# Designing an antibody Fv against long-chain-fatty-acid--CoA ligase

The target, long-chain-fatty-acid--CoA ligase from Pseudomonadota: MRLFGNRRYCRDGRKGRLKLVDRKKDLVVVSGFNVYPNEIEEFIAHHEKVMEVACIGVPDEKTGEALKVFVVRKDPSLTKEELTAFCRTGLTAYKVPKDIEFRDELPKSNVGKILRRELRQSAGK

The starting Fv, with its heavy chain (HC) and light chain (LC) each numbered sequentially: VH: EVQLVESGGGLVQPGGSLRLSCEASEITLSEYYMNWVRQAPGKGLEWVSIIISEGIIYYADSVKGRFTISRDNSKNTMYLQMNSLRAEDTAVYYCARFDGPRGLDFWGQGTLVTVSS VL: QSVLTQPPSVSAAPGQKVTISCSGSSSILSILGVSWYQQLPGTAPKLLIYDNNKRASGIPDRFSGSKSGTSATLGITGLQTGDEADYYCGTGGLKGPRYVFGGGTKLTVL

Structure prediction before any mutation:
């Protein structure tokens, strides 16, 4: 059996540059639209009150999948309503997270990568 | 038909105050992120303020501390209280509806504020 | 100086095509939805294009939008004298739930 699947690789639109992209298996399909979680993570990380963020897909009866984000706050005054408004003012509708969960920390591998698999397990609660 | 009607503009001296109103019909203002946008004579559009909810409000740096956005849901009306007015606040003031991904999809016709000594 | 940069003016003859650019230096612009607004002389702005490339209700298909990287483009084909107006790009989400406009582009139809 050959290993295929969701390798991270750079796709070149910029000469001489490598760009990390999400794996295909991490792709979230919301109402038939493809959403790469790291795009959502990059956007939310720009908020001045956000320290860390991870985005996953969760099952949803109406849209197939929906986006859920886990956020470590830099400023505890950040609310779900404020973060939702930030997303709605900048992102297309299908890229706006349906669910926001605040956490003190995110699960990470030995090399510091956020472990989305563990977050999916906790979202099943 | 959806309508946004601004009022309360006029001539005021520097340092004075005005309160602008934006009355909506055929929509409920509290369902949308409502905005004030202004345009000085011969100049471009400048975003002024957004009300997301009574506790979540944002202002442009140029007006922060002097202008206050609010709304009265029972009257379906949004307000802009403008204090400590300056000559550079002279503009047509529009209210505009933010409807998610559609940006500012509905605009009033504007009300003129002139700040002049 | 606007965060979103537009050329101050463009011009073309009736029947021709023009494009109007809107660009900024922030990499987050590659993610943001860009809207375009038309302001005819003496009138309030009107939404033309939202979410980079979707036409608002009632807008004819000779108006189009696109975005590549941090640069958005409004295209107008089959120019008519009634298209003479100021055109603005806009986006939210640059610095929180705030909105920003480009400096505007005056289109002259000669």

All structures and binding effects described here come from prediction, not from measurement.

## The light-chain loops beside target F43

The first variant makes LC L32I in CDR-L1, and the predicted loss of binding is large. The leucine rests against target F43 and G90, whereas isoleucine only grazes F43. The Fv shifts, and HC Y58 loses its hydrogen bond to target E82. Both side chains are equally large and hydrophobic, so shape is the likely issue: isoleucine branches closer to the backbone. The starting design remains the incumbent, the best so far.

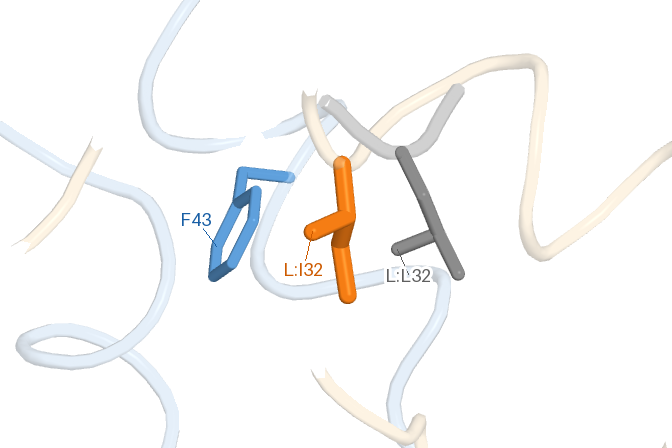
LC L32I near target F43, with the old binder laid onto the new pose, the old side chain gray, the new one orange and target residues blue. Each close-up shows one of several predicted models, with close polar atoms joined by dashes; a bond that most other predictions lack is treated as absent in the text.

LC G93Y, in CDR-L3, is predicted to bind far more weakly and is dropped. The glycine lies just within reach of target F43, F86, T89 and G90, and with tyrosine the complex cannot be modelled reliably. A bulky, rigid ring probably finds no room here.

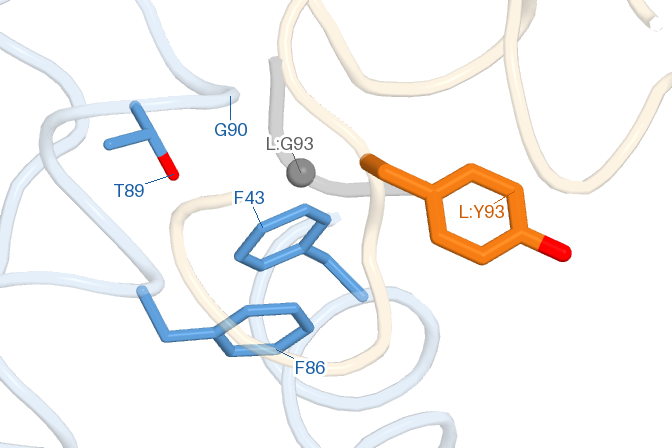
LC G93Y with target F43, F86, T89 and G90, the variant superposed on the incumbent's pose.

## Around target R88 and T89

With HC F98Y in CDR-H3, predicted binding is reduced. Phenylalanine lies against target R88 and T89; tyrosine stays against T89 and hydrogen-bonds to the backbone of both. However, LC G33 loses its backbone hydrogen bond to target G90, and HC P101 leaves target A93. Accommodating the hydroxyl seems to cost more than it returns, so phenylalanine stays.

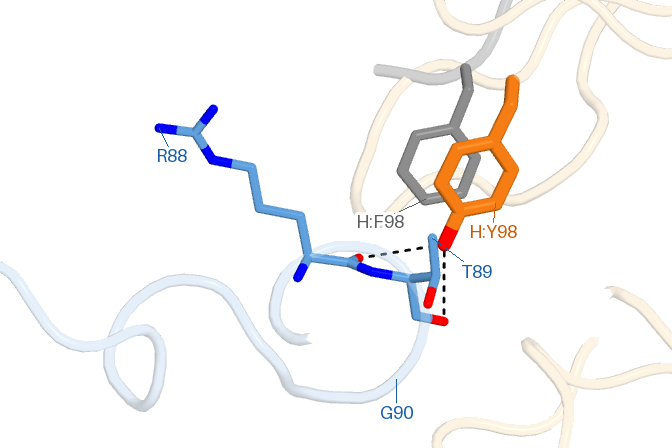
HC F98Y beside target R88, T89 and G90.

Combining HC Y33I in CDR-H1 with LC I31F in CDR-L1 is predicted to be very damaging. HC Y33 contacts target A85 and R88 and hydrogen-bonds to R88; isoleucine touches R88 and T89 but cannot supply that bond. At LC 31, phenylalanine keeps target F43 while trading E39 and E42 for H46 and F86. The pose moves, either mutation could be responsible, and neither is kept.

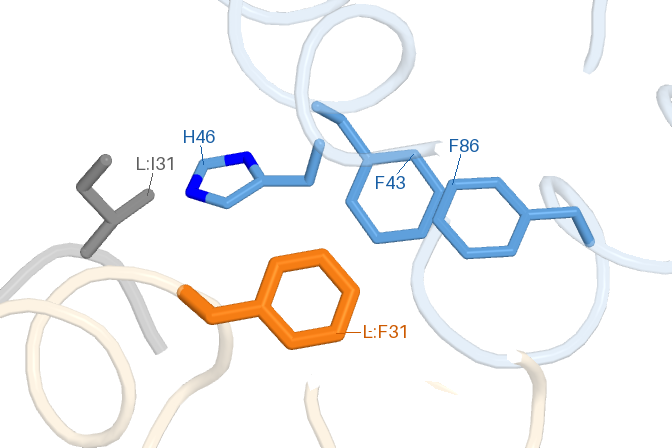
LC I31F with target F43, H46 and F86, the old binder superposed on the new pose.

HC G100N, in CDR-H3, is expected to enhance affinity. Where glycine hardly reaches target R88, asparagine settles against it and hydrogen-bonds to its backbone. A short amide plausibly suits the exposed backbone at the end of this target helix. HC Y33 also gains target T89, while LC I28 and LC L94 pick up target E42 and H46, respectively. This variant becomes the incumbent.

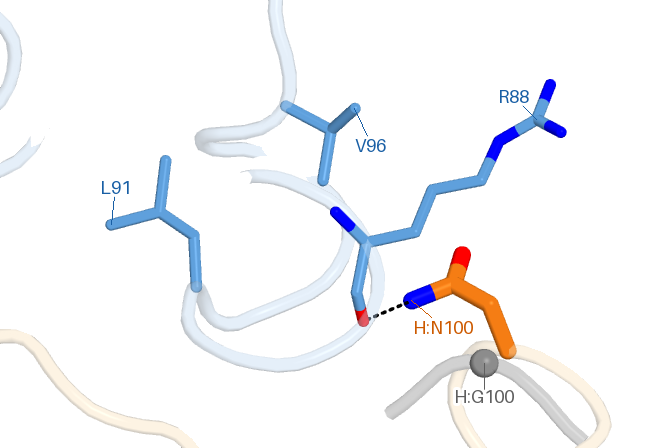
HC G100N among target R88, L91 and V96.

## CDR-L1 along the target's helices and loop

The CDR-L1 pair LC S30Q and LC L32Y brings a large predicted loss. LC 30 merely exchanges a glancing contact with target K95 for one with target R14. Tyrosine at LC 32 keeps target F43 and G90 and adds T89, but the Fv repositions, and target R88 loses its hydrogen bond to HC Y33 and its packing with HC F98 and HC N100. The larger ring may pry the interface out of register, although it is not tested alone. The pair is discarded.

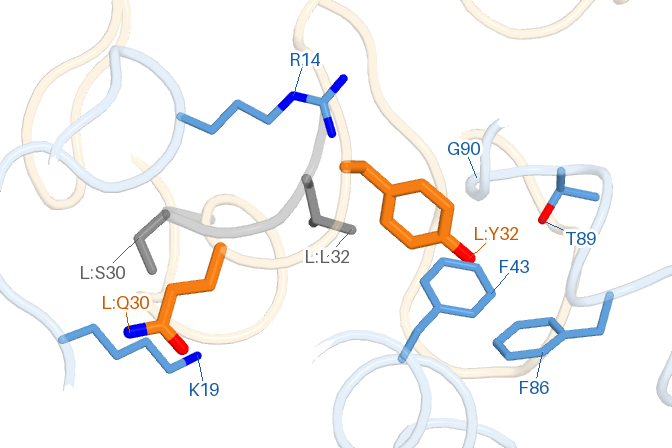
LC S30Q and LC L32Y with target R14, K19, F43, F86, T89 and G90, the old binder laid onto the new pose.

With HC I57T in CDR-H2 and LC G33I in CDR-L1, predicted binding is improved. Neither residue at HC 57 makes a lasting target contact. Isoleucine at LC 33 preserves the backbone hydrogen bond to target G90 and adds packing against the loop residues L91 and T92. Elsewhere, HC S53 hydrogen-bonds to target E81 and LC K95 pairs backbones with target E48, although the recent LC I28 and LC L94 contacts lapse. The added hydrophobic surface is a plausible cause, but the mutations are not separated. Both enter the incumbent.

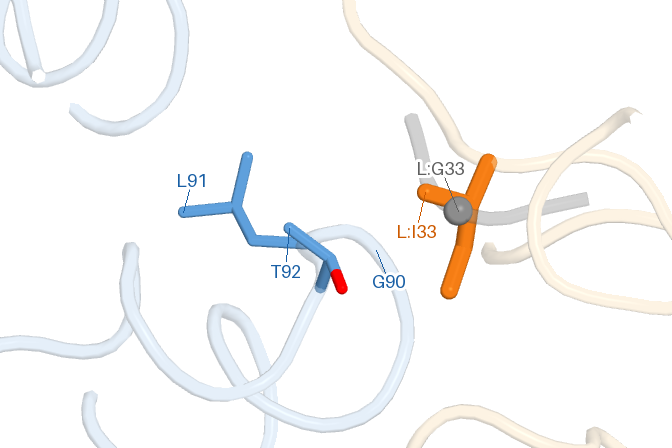
LC G33I alongside target G90, L91 and T92.

The variant carrying HC Y33K and LC I31L is predicted to bind much more weakly and is set aside. No dependable pose emerges to show what replaces the tyrosine's hold on target A85, R88 and T89, or the isoleucine's on E39, E42 and F43. Lysine could be repelled by target R88, and leucine could fit differently, but both explanations are conjecture.

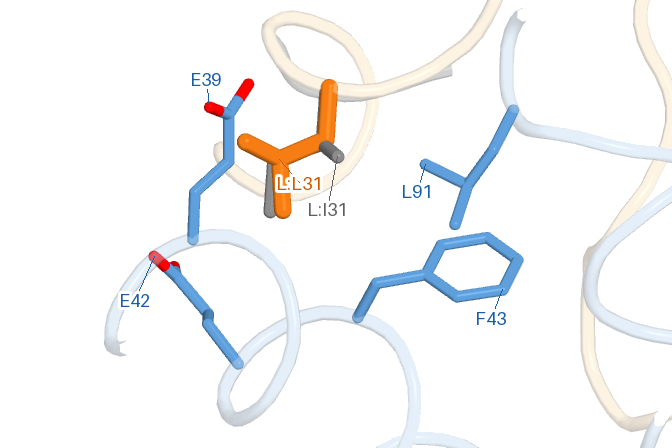
LC I31L near target E39, E42, F43 and L91.

## CDR-L3 and the heavy chain along target E81 to T89

LC G93Q leaves predicted binding essentially unchanged. Like glycine in the incumbent, glutamine only brushes target F86. LC I28 and LC L94 regain target E42 and H46, while LC I31 loses target F43 and LC K95 its bond to target E48. A flexible side chain can perhaps turn away where the earlier tyrosine could not. The incumbent keeps glycine.

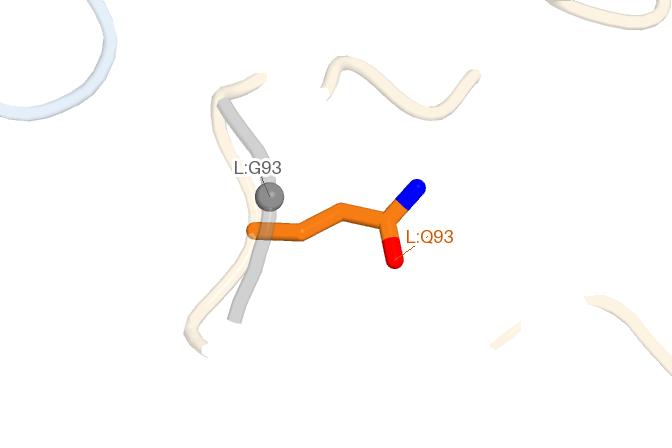
LC G93Q, with no target residue near enough to be drawn.

Together, HC Y58E in CDR-H2 and LC G92I in CDR-L3 are expected to reduce affinity sharply. In the incumbent, the tyrosine leans on and hydrogen-bonds to target E82, and the glycine lightly touches target T89. The variant cannot be placed on the target with confidence. Glutamate would bring like charges together, and isoleucine might crowd the helix; either could suffice, and neither is retained.

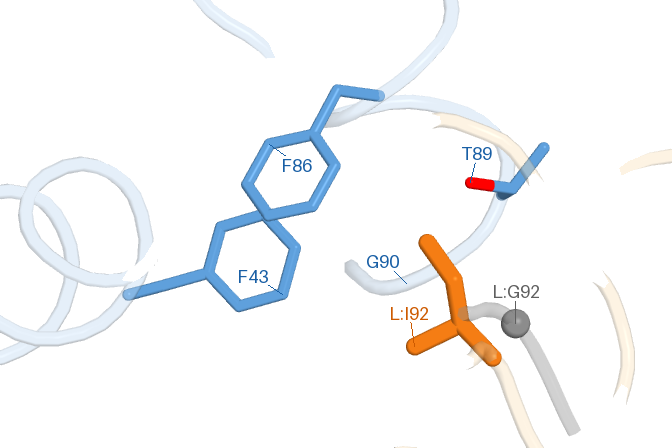
LC G92I with target F43, F86, T89 and G90.

HC Y33D with LC P97S, in CDR-L3, gives a predicted loss. Aspartate forms a salt bridge with target R88, as does HC E54, but the tyrosine's packing across target A85, R88 and T89 disappears. Serine only skims target A85 and F86, where proline sits snugly. Charge pairing apparently fails to repay the lost packing at the two sites, and the incumbent stands.

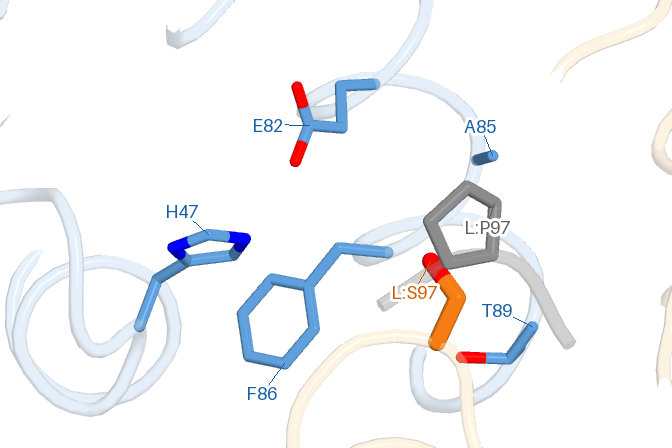
LC P97S near target H47, E82, A85, F86 and T89.

On its own, HC Y33N is predicted to be damaging and is not adopted. Asparagine makes just a faint contact with target A85, giving up the tyrosine's packing and its hydrogen bond to R88. HC S53 and HC I56 also let go of target E81. This variant isolates the position, and suggests that a polar group without the ring's reach and surface is not enough.

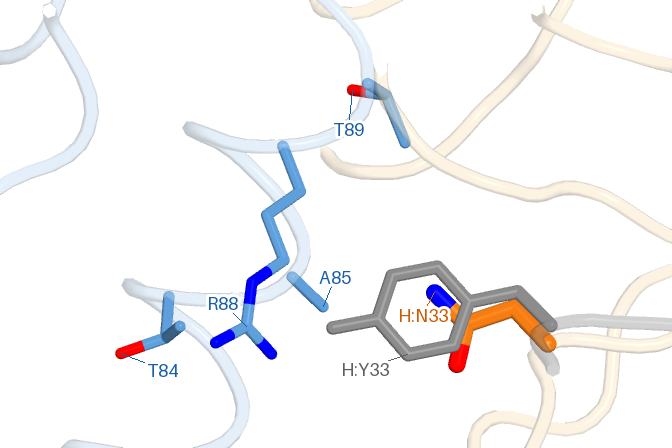
HC Y33N facing target T84, A85, R88 and T89.

HC Y58W plus LC D51L, in CDR-L2, is predicted to be tolerated, with no clear gain. Tryptophan preserves the packing and hydrogen bond with target E82 and extends to H47 and E48, consistent with a site that suits an aromatic donor. Leucine forfeits the aspartate's hydrogen bond to target T92, and contacts around target F43 are reshuffled. Opposing effects may cancel, or both may be small. The incumbent is unchanged.

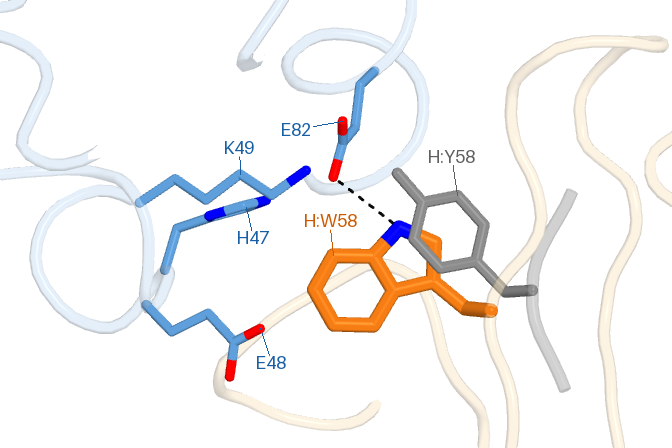
HC Y58W beside target H47, E48, K49 and E82.

Predicted binding is likewise about the same with the CDR-H2 mutations HC I52T and HC I56L. The smaller threonine loosens the contact with target A85, while leucine covers target E81 and E82 much as isoleucine does. HC S53 and HC Y58 lose their hydrogen bonds to those glutamates, and LC S27 gains one to target H46. This edge appears forgiving, but the pair is not carried forward.

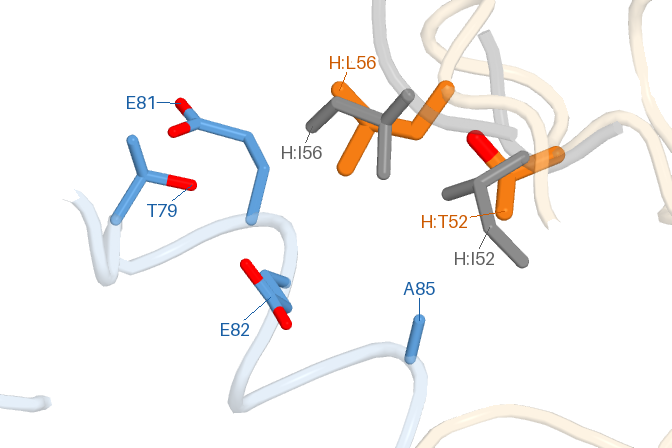
HC I52T and HC I56L with target T79, E81, E82 and A85.

## Either side of target G90

LC I33R produces a large predicted loss and is rejected. Arginine still lies against target L91 and T92 and hydrogen-bonds to the backbone of R88 and L91. Yet the backbone pairing with target G90 disappears, along with the bonds from LC D51 to target T92 and from LC K95 to target E48. A long, charged side chain is probably costly to bury here, particularly near target R88.

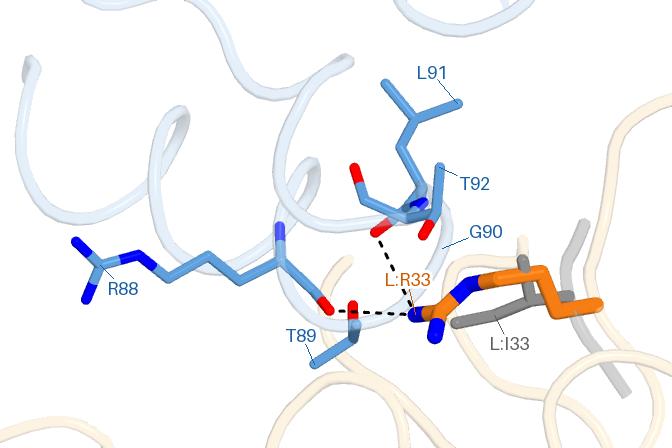
LC I33R among target R88, T89, G90, L91 and T92.

HC Y33Q with LC K95Y, in CDR-L3, is predicted to bind more weakly. Glutamine retains target A85 but loses R88 and T89. Tyrosine at LC 95 makes no persistent contact, so the backbone bond to target E48 goes too. The result echoes HC Y33N, though either mutation may contribute, and neither is kept.

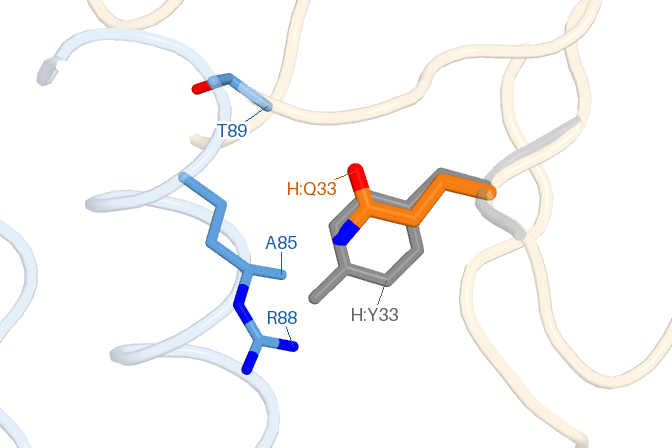
HC Y33Q with target A85, R88 and T89, the old binder laid onto the new pose.

## What this target wants

The best design overall carries HC I57T, HC G100N and LC G33I. It has a confidently modelled interface and is predicted to bind far more tightly than the start.

Its sequence: VH: EVQLVESGGGLVQPGGSLRLSCEASEITLSEYYMNWVRQAPGKGLEWVSIIISEGITYYADSVKGRFTISRDNSKNTMYLQMNSLRAEDTAVYYCARFDNPRGLDFWGQGTLVTVSS VL: QSVLTQPPSVSAAPGQKVTISCSGSSSILSILIVSWYQQLPGTAPKLLIYDNNKRASGIPDRFSGSKSGTSATLGITGLQTGDEADYYCGTGGLKGPRYVFGGGTKLTVL

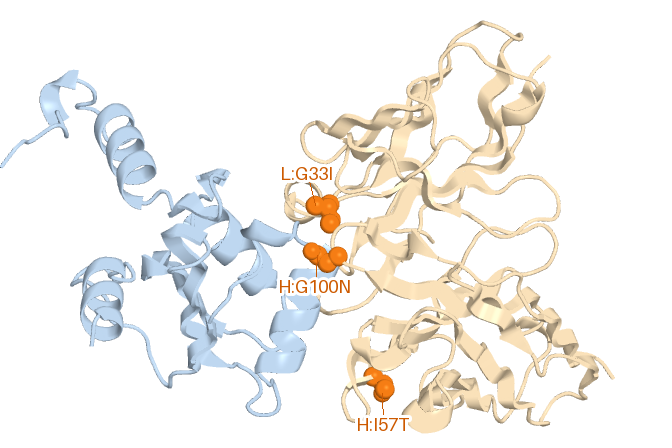
The final complex, with the target pale blue, the binder pale orange and side chains that differ from the start as orange spheres.

Around target A85, R88 and T89, the predictions favor tyrosine at HC 33, for packing and hydrogen bonding together, and phenylalanine over tyrosine at HC 98. They favor a short polar amide at HC 100, where asparagine in the final design bonds to the backbone of target R88, L91 and A93.

From target F43 to T92, they favor closely fitting aliphatic side chains: leucine at LC 32 and, on the evidence of paired mutations, isoleucine at LC 31. Isoleucine also suits LC 33, covering target L91 and T92 while preserving the backbone bond to G90. Near target E82, an aromatic hydrogen-bond donor at HC 58 appears suitable, with some latitude at HC 52 and HC 56.

The predictions argue against replacing HC Y33, altering the shape of LC L32, or placing arginine at LC 33 or tyrosine at LC 93. Glutamate at HC 58 and bulk at LC 92 are suspect, though tested only together. Throughout, a new hydrogen bond or salt bridge is no guarantee of a predicted gain when existing packing or backbone pairing is lost.